# A minibinder for a PPM-type phosphatase domain

The target is a PPM-type phosphatase domain-containing protein from Enterobacterales.

Target sequence: MHISWKSQKGSSHKNNNDYVAIRANGNHFTAVIVDSSDKGKASRRLAEHWAKTLLTSYIKQEHGSVLTLLKDIHRTLIPDYLTESASYTLIDIDLKDRSGEIVYVGDCRLGKSNHCNINWVNEPHIMVNTFPELDESYACFLTRVLKARRFTLPDQLNFSWHHGEVLLLCTDGYWRPHSDNQGLNHDDASALEVRPDAPDFTLTVDSDCDNFYFIT

Starting binder, 65 residues: MPKQRYKLKITFADGFVVEYDDLEIESVDLTGVAASDDPEVNAKIKDRVKGRDDPVRIELTRLPD

This is the structural model for those sequences.
């Protein structure tokens, strides 16, 4: 299995507020990607907290539902993250069966790549997907976010991939980039690339900040 | 299951590089701390990275059994 994390701060952002936490053990691979809004003072701390807490709680939990787990860890967002919001996506895959589950809130996406095409697994929680008649200025607004004041119900679905496909777990700066006048990405852009069928284990991290966590 | 062994390369913001040809690790992040359950290994890693800028690149390869 080959894994690559690439993350770059957006030109219009003060900080890179993307975070990924991953676990690779035996036939299982689990990842949590988080994209925090840049509007709060604790946006990066929320991204790290949620990614690590969800990952470590998920891999330890053997008999509960992911929904119960999410409700339990949601309580940890008060008081420190009261004004913060984020998108997140959890994936849990079985390398033997080439299948997995995705749990998400917001606009972080999982894709399957087979050379030149990306087939997206999940639909982002954005206004254009709920209200297609809206003006373009509102199309990208989130319809669901992780936030401390109210638990937001995630979407959950199963997926599979074909042998040799690449899994791509990314933030909206990656799958919907917006360039500034200098051709630089406006938003934080991050992607976790997973080649699940690669025979050896390798991990490469290339990031402009401390936004990555790996555990065995 | 026996613990897995790794090659680890860490590149820091100032261009400094730390390499390990064979480590048993439990976790790694971009603070430049690879953690082991062996306290002597953790102390050696911590000493080599002391006073460096944060890492910007990690390369990890699992060794054959």
């Amino acid at each position: 299995m080959h894994i690559s994390w690439k993350s770059q701060k957006g030109s219009s952002h003060k900080n890179n507020n993307d975070y990924v936490a991953i676990r690779a053990n035996g036939n299982h691979f689990t990842a949590v990607i988080v994209d925090s809004s840049d509007k709060g003072k604790a946006s990066r701390r929320l991204a790290e907290h949620w990614a690590k807490t969800l990952l470590t709680s998920y891999i330890k939990q053997e008999h509960g539902s992911v929904l119960t787990l999410l409700k339990d860890i949601h309580r940890t967002l008060i008081p420190d993250y009261l004004t913060e919001s984020a998108s997140y996506t959890l994936i849990d895959i079985d390398l033997k069966d080439r299948s997995g589950e995705i749990v998400y809130v917001g606009d972080c996406r999982l894709g399957k790549s087979n050379h030149c095409n990306i087939n997206w697994v999940n639909e982002p929680h954005i206004m254009v997907n709920t209200f297609p008649e809206l003006d373009e200025s509102y199309a990208c607004f989130l319809t669901r976010v992780l936030k401390a004041r109210r638990f937001t119900l995630p979407d959950q679905l199963n997926f599979s991939w074909h042998h040799g496909e690449v899994l791509l777990l990314c933030t909206d700066g990656y799958w919907r980039p917006h360039s500034d006048n200098q051709g630089l990405n406006h938003d934080d852009a991050s992607a976790l690339e997973v080649r699940p069928d690669a025979p050896d284990f390798t991990l490469t991290v290339d990031s402009d900040c401390d936004n990555f966590y790996f555990i065995t | 299951m026996p613990k897995q062994r790794y090659k680890l390369k860490i590149t820091f913001a100032d261009g400094f590089v730390v390499e390990y040809d064979d480590l048993e690790i439990e976790s790694v992040d971009l603070t430049g701390v690879a953690a082991s359950d062996d306290p002597e290994v953790n102390a050696k890693i911590k000493d080599r990275v002391k006073g460096r800028d944060d890492p910007v690149r990690i390369e990890l390869t699992r060794l054959p059994d």

The site runs from target Phe201 to Thr216: two strands rich in hydrophobic side chains, joined by an acidic loop carrying Asp208 and Asp210. Residues numbered above 200 are the target's, and the others are the binder's unless stated. All structures and binding effects here are computed predictions, not experimental results. Each design is built on, and compared with, the best so far, the incumbent.

## V28P/L30P/R57A

Val28 pairs backbones with Phe214, Leu30 rests against Val205, Asp210 and Phe212, and Arg57 forms a salt bridge with Asp206. What do two prolines and an alanine do?

Prediction: The set is predicted to be strongly deleterious, with no reliable pose. Proline cannot donate a backbone hydrogen bond and alanine cannot form a salt bridge, so either may contribute.

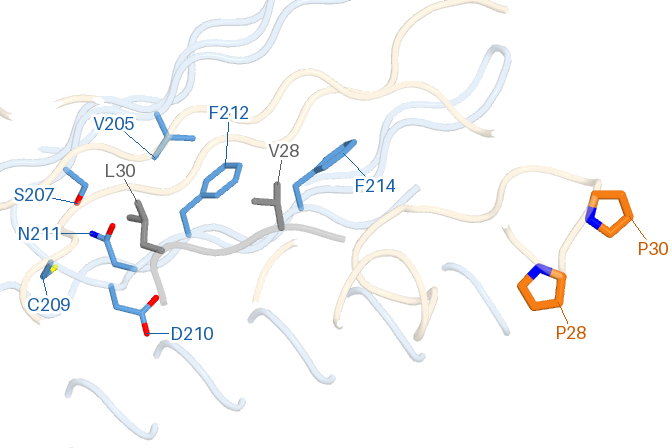
L30P and V28P on the incumbent's pose near Phe212 and Phe214, with old side chains gray, new ones orange and target residues blue. Dashes in these pictures mark polar contacts in a single prediction; only those that persist from model to model count as bonds in the text.

## V28Y/V56I

Val28 lies against Phe214, while Val56, in the binder's fourth strand, pairs with Ser207. What if both grow?

Prediction: Enlarging them is predicted to be strongly deleterious. No dependable complex emerges, so crowding is only a guess.

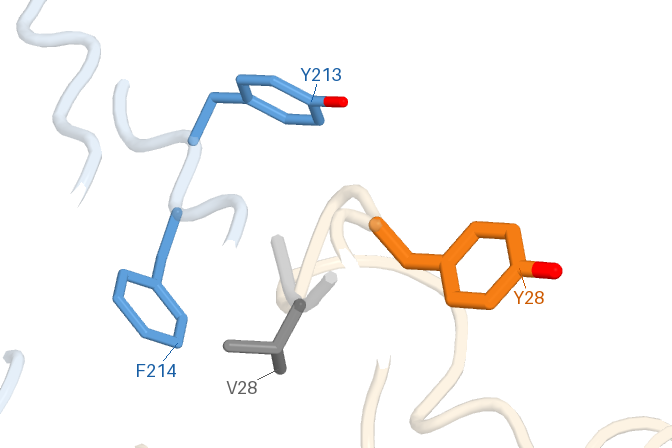
V28Y on the incumbent's pose, beside Tyr213 and Phe214.

## S27I/R62W

Loop residue Ser27 meets Tyr213 and Ile215, and Arg62 pairs with and leans on Phe201. How do hydrophobic replacements fare?

Prediction: They are predicted to be strongly deleterious. The binder's placement is uncertain, leaving no contacts to explain why.

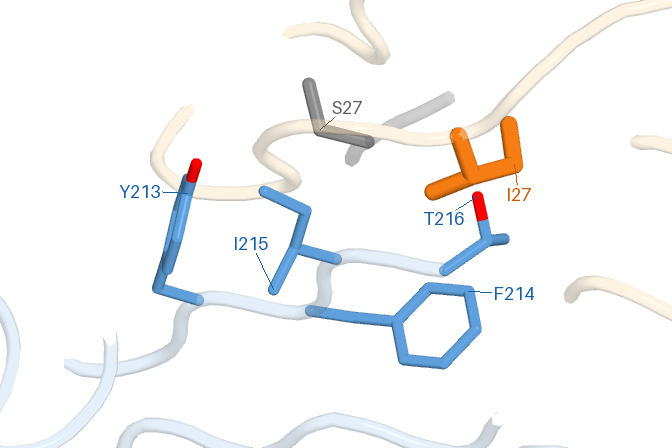
S27I on the incumbent's pose, near Tyr213 and Ile215.

## S27I/R62V

Suppose Ser27 again becomes isoleucine, but valine replaces Arg62 beside Phe201?

Prediction: This too is predicted to be strongly deleterious, without a trustworthy pose. Tryptophan's bulk cannot explain both results; Ile27 or the loss of arginine might.

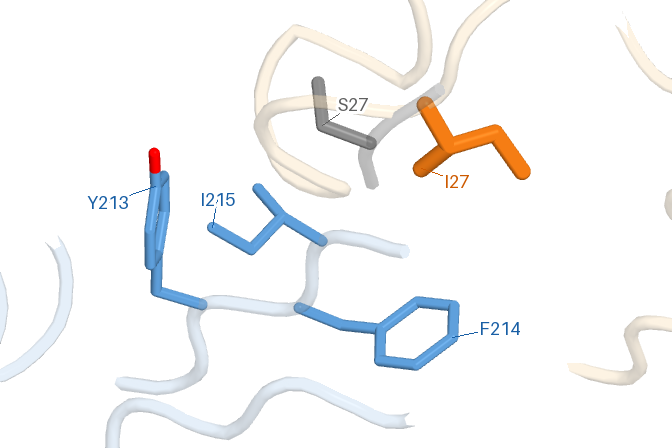
S27I beside Tyr213, Phe214 and Ile215.

## V56E/L60M

Val56 pairs with Ser207, and Leu60 pairs with Leu203 while touching Phe214. What do glutamate and methionine bring?

Prediction: The pair is predicted to be deleterious, although those contacts persist. An added negative charge near the acidic loop is one possible cause.

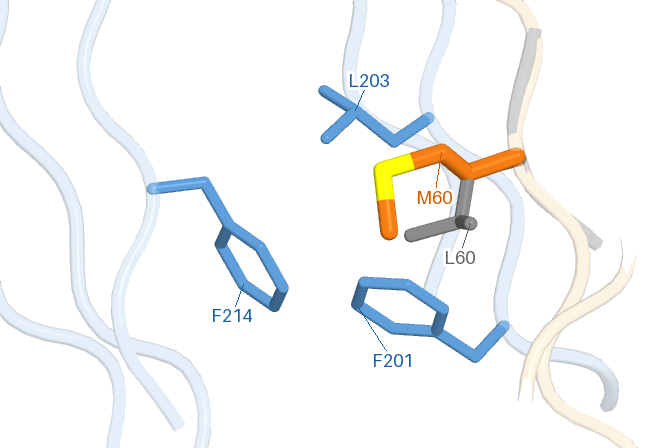
L60M among Phe201, Leu203 and Phe214.

## D29S/L30M/D54R

Asp29 sits near the like-charged Asp210, Leu30 touches Val205, Asp210 and Phe212, and Asp54 has no lasting partner. What happens when all three loop residues change?

Prediction: Together they are predicted to be strongly beneficial, and this design becomes the incumbent. Arg54 hydrogen-bonds to Asp208's backbone, while Thr31 and the Met30 backbone bond to Asp210. A less negative binder probably suits this acidic loop, though no single change is isolated.

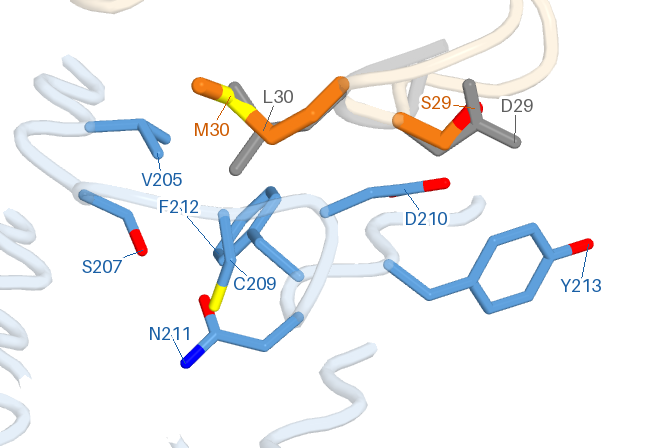
L30M and D29S near Val205, Asp210 and Phe212.

## R57V/T61E

On the fourth strand, Arg57 bridges to Asp206 and Thr61 grazes Phe201 and Thr202. How do valine and glutamate compare?

Prediction: The exchange is predicted to be deleterious. Both new residues only skim the target, which points to the lost salt bridge.

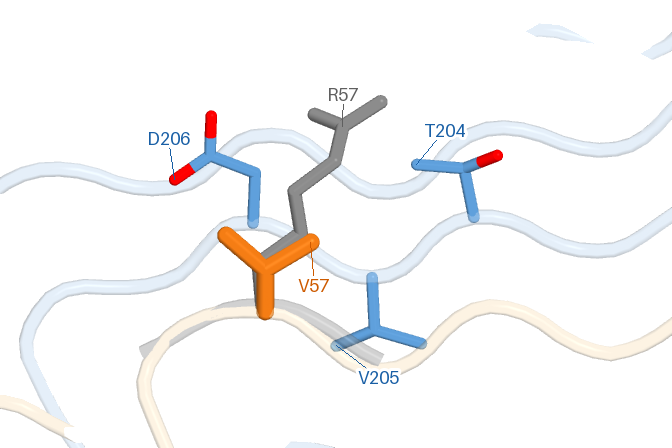
R57V opposite Thr204, Val205 and Asp206.

## Y20F/S29V

Tyr20, in the second strand, makes no sustained target contact, and Ser29 brushes Phe212 and Tyr213. What if both become nonpolar?

Prediction: This is predicted to be beneficial, and both changes are kept. Val29 settles against Tyr213 and Ile215, plausibly burying hydrophobic surface. The pose shifts, and Val28 replaces Glu26 as the backbone partner of Thr216.

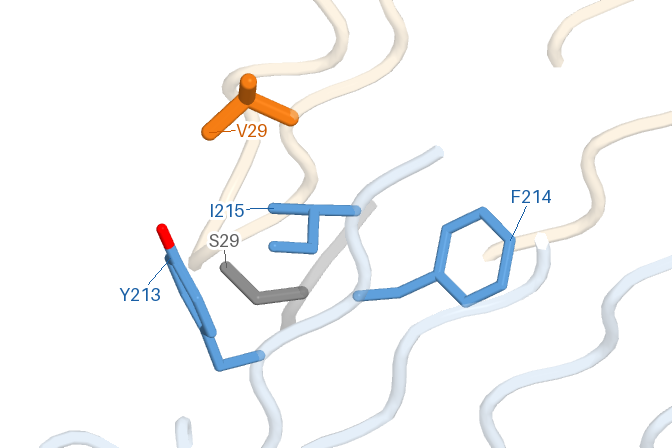
S29V near Tyr213 and Ile215, with the old binder laid onto the new pose.

## I58W/R62F

Ile58 pairs with Val205 and touches Phe212, while Arg62 lies on Phe201. What follows from making both aromatic?

Prediction: The effect is predicted to be strongly deleterious. The rings add contacts, but Val28 and Met30 lose some packing and Arg54 its bond to Asp208, suggesting that bulk disturbs the wider fit.

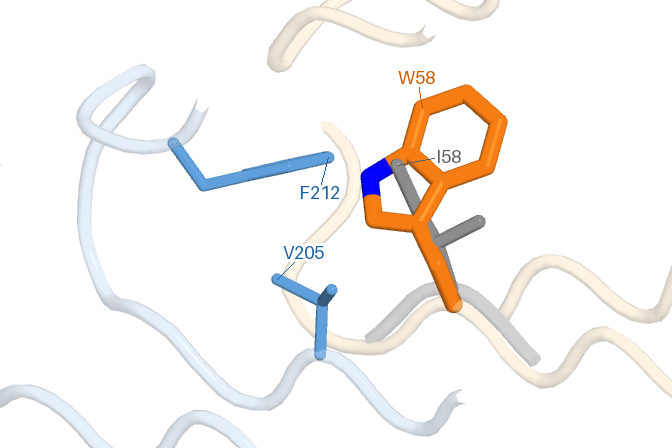
I58W beside Val205 and Phe212.

## M30L/R54P

Met30 now touches Leu203 and Phe212 and pairs with Phe214, while Arg54 contacts Asp208 and Cys209. What about leucine and proline?

Prediction: The combination is predicted to be neutral, so the incumbent stays. Leu30 adds packing against Phe214, while Pro54 merely grazes Asp210; a gain and a loss may cancel.

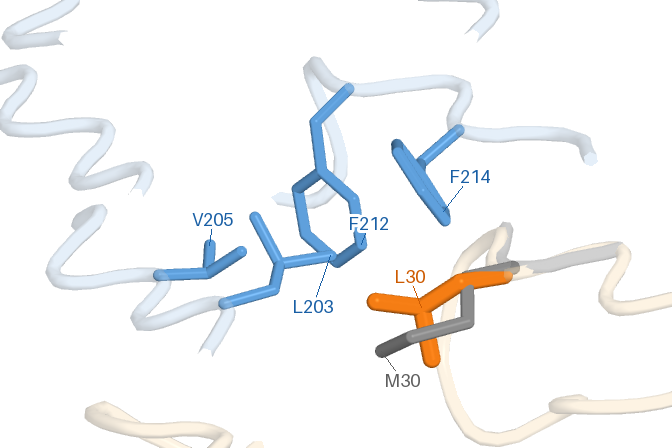
M30L among Leu203, Phe212 and Phe214.

## E59N/T61Y

Glu59 and Thr61 only skim the target strand from Phe201 to Thr204. Do asparagine and tyrosine make a difference?

Prediction: They are predicted to be neutral and are not kept. Asn59 hydrogen-bonds to Thr204 and Tyr61 meets Thr202, contacts that apparently add little.

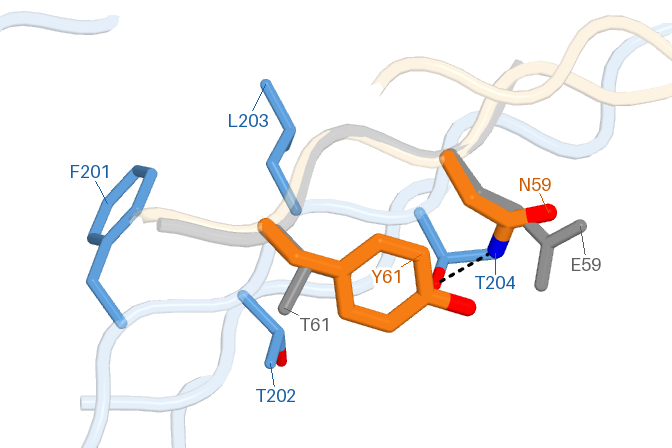
T61Y and E59N near Thr202 and Thr204.

## Y6I/V29W

Tyr6, in the first strand, touches Phe201, and Val29 rests on Tyr213 and Ile215. What if one shrinks and the other grows?

Prediction: That trade is predicted to be strongly deleterious. Ile6 leaves Phe201, Trp29 retains only Tyr213, and Met30 loses Leu203 and Phe212. New contacts elsewhere seem unable to replace this hydrophobic packing.

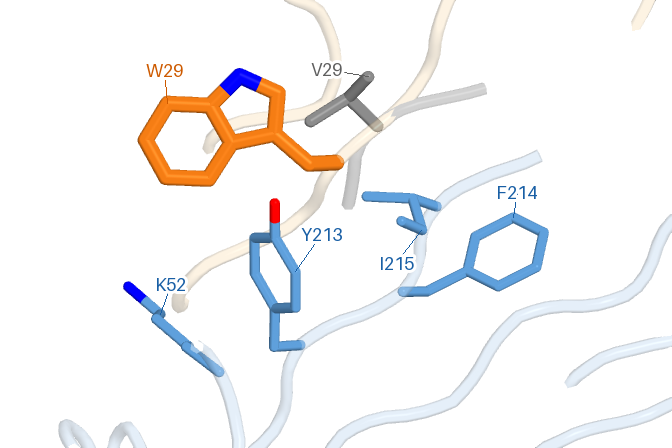
V29W with target residues Lys52, Tyr213 and Ile215.

## Y6E/M30F

Tyr6 meets Phe201, and Met30 lies against Leu203 and Phe212. How are an acid and a ring received?

Prediction: These changes are predicted to be strongly deleterious, with no credible pose. Either charge beside Phe201 or a rigid ring at position 30 could be responsible.

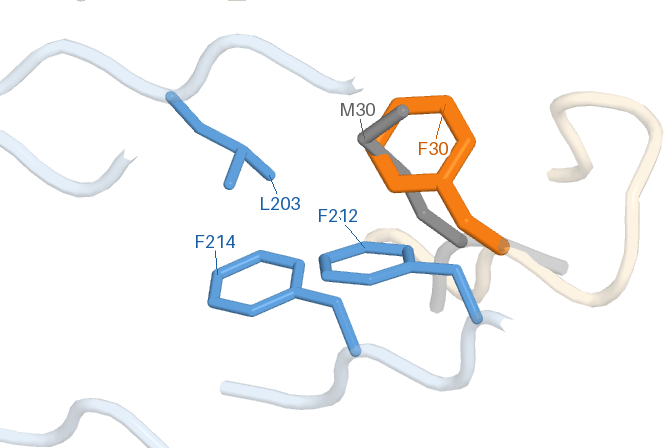
M30F near Leu203, Phe212 and Phe214.

## I10Y/S27Q

Ile10, in the first strand, has no regular target partner, and Ser27 hardly reaches Thr216. What do larger polar residues do?

Prediction: They are predicted to be beneficial, and both join the incumbent. Gln27 hydrogen-bonds to Thr216's backbone, probably through its longer reach. Tyr10 forms no steady contact but could act indirectly.

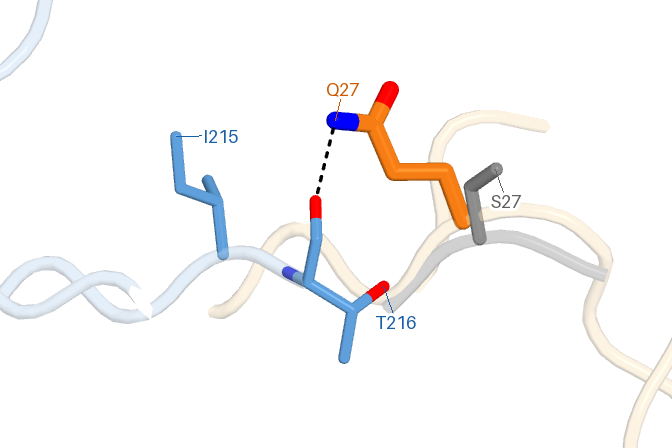
S27Q beside Ile215 and Thr216.

## G32A/V56L

Loop residue Gly32 brushes Asp210 and Phe212, and Val56 now only skims Val205 through Ser207. What if each gains a carbon?

Prediction: These additions are predicted to be strongly deleterious, leaving the pose unresolved. The loop may need glycine's flexibility, or leucine may fit poorly.

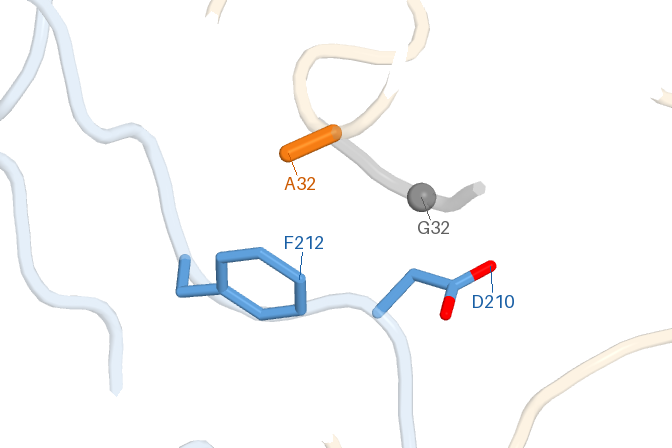
G32A on the incumbent's pose, near Asp210 and Phe212.

## V28L/I58L

Val28 touches Phe214 and Thr216, and Ile58 touches Phe212. How does leucine serve at both?

Prediction: The swap is predicted to be neutral, and the incumbent stands. Leu58 packs against Val205 instead, and nearby contacts rearrange, but both backbone pairings survive, which may explain the tolerance.

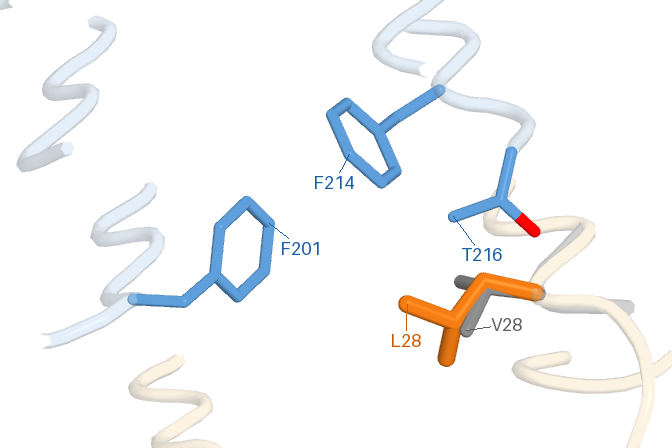
V28L among Phe201, Phe214 and Thr216.

## E26Y/V56A/R57E

Glu26 grazes Thr216, Val56 lies loosely by Ser207, and Arg57 bridges to Asp206. What comes of tyrosine, alanine and a reversed charge?

Prediction: The trio is predicted to be deleterious. Ala56 pairs with Ser207, but Glu57 faces Asp206, likely turning attraction into repulsion.

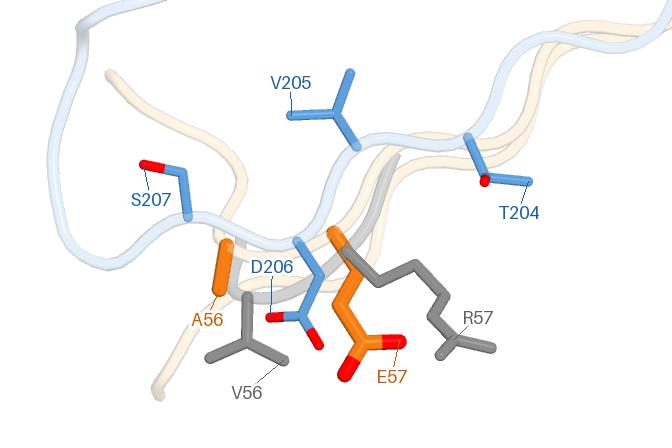
R57E and V56A near Asp206 and Ser207.

## M1Q/V28R/R62L

Met1 brushes target Asn25 and Thr216, Val28 lies on Phe214 and Thr216, and Arg62 on Phe201. What if arginine moves to 28, with glutamine at 1 and leucine at 62?

Prediction: The result is predicted to be deleterious. Leu62 holds Phe201, but Arg28 loses Phe214 and Gln27 its hydrogen bond, suggesting that position 28 prefers an aliphatic side chain.

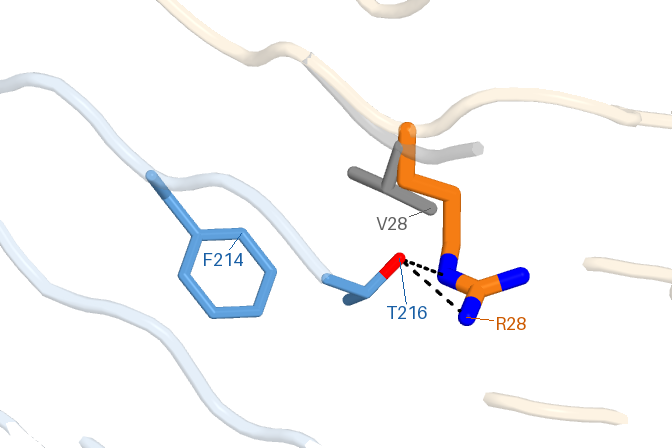
V28R beside Phe214 and Thr216.

## What the target wants

The best design carries I10Y/Y20F/S27Q/D29V/L30M/D54R. It is predicted to bind far better than the start, with a confidently modelled interface.

Final sequence: MPKQRYKLKYTFADGFVVEFDDLEIEQVVMTGVAASDDPEVNAKIKDRVKGRDRPVRIELTRLPD

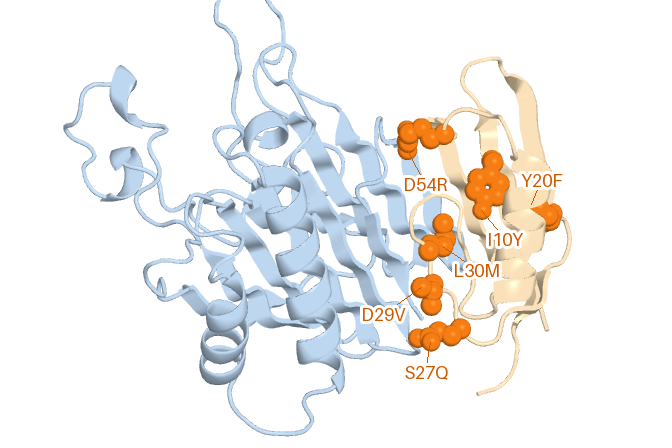
The final complex, with the target pale blue, the binder pale orange and side chains that differ from the start as orange spheres.

The predictions favor backbone pairing along both target segments: Ile58, Leu60 and Arg62 with Val205, Leu203 and Phe201, and Val28 and Met30 with Thr216 and Phe214. They favor moderately sized, nonaromatic hydrophobic side chains at binder positions 28, 29, 30 and 58, and a long hydrogen-bonding one at 27. Arginine suits position 57, opposite Asp206, and also 54 by the acidic loop, though it seems replaceable there.

They disfavor acids at 29, 56 and 57, proline at 28 and 30, aromatic rings at 28 to 30, 58 and 62, and replacing Gly32. Because every design combines changes, each of these preferences remains an inference.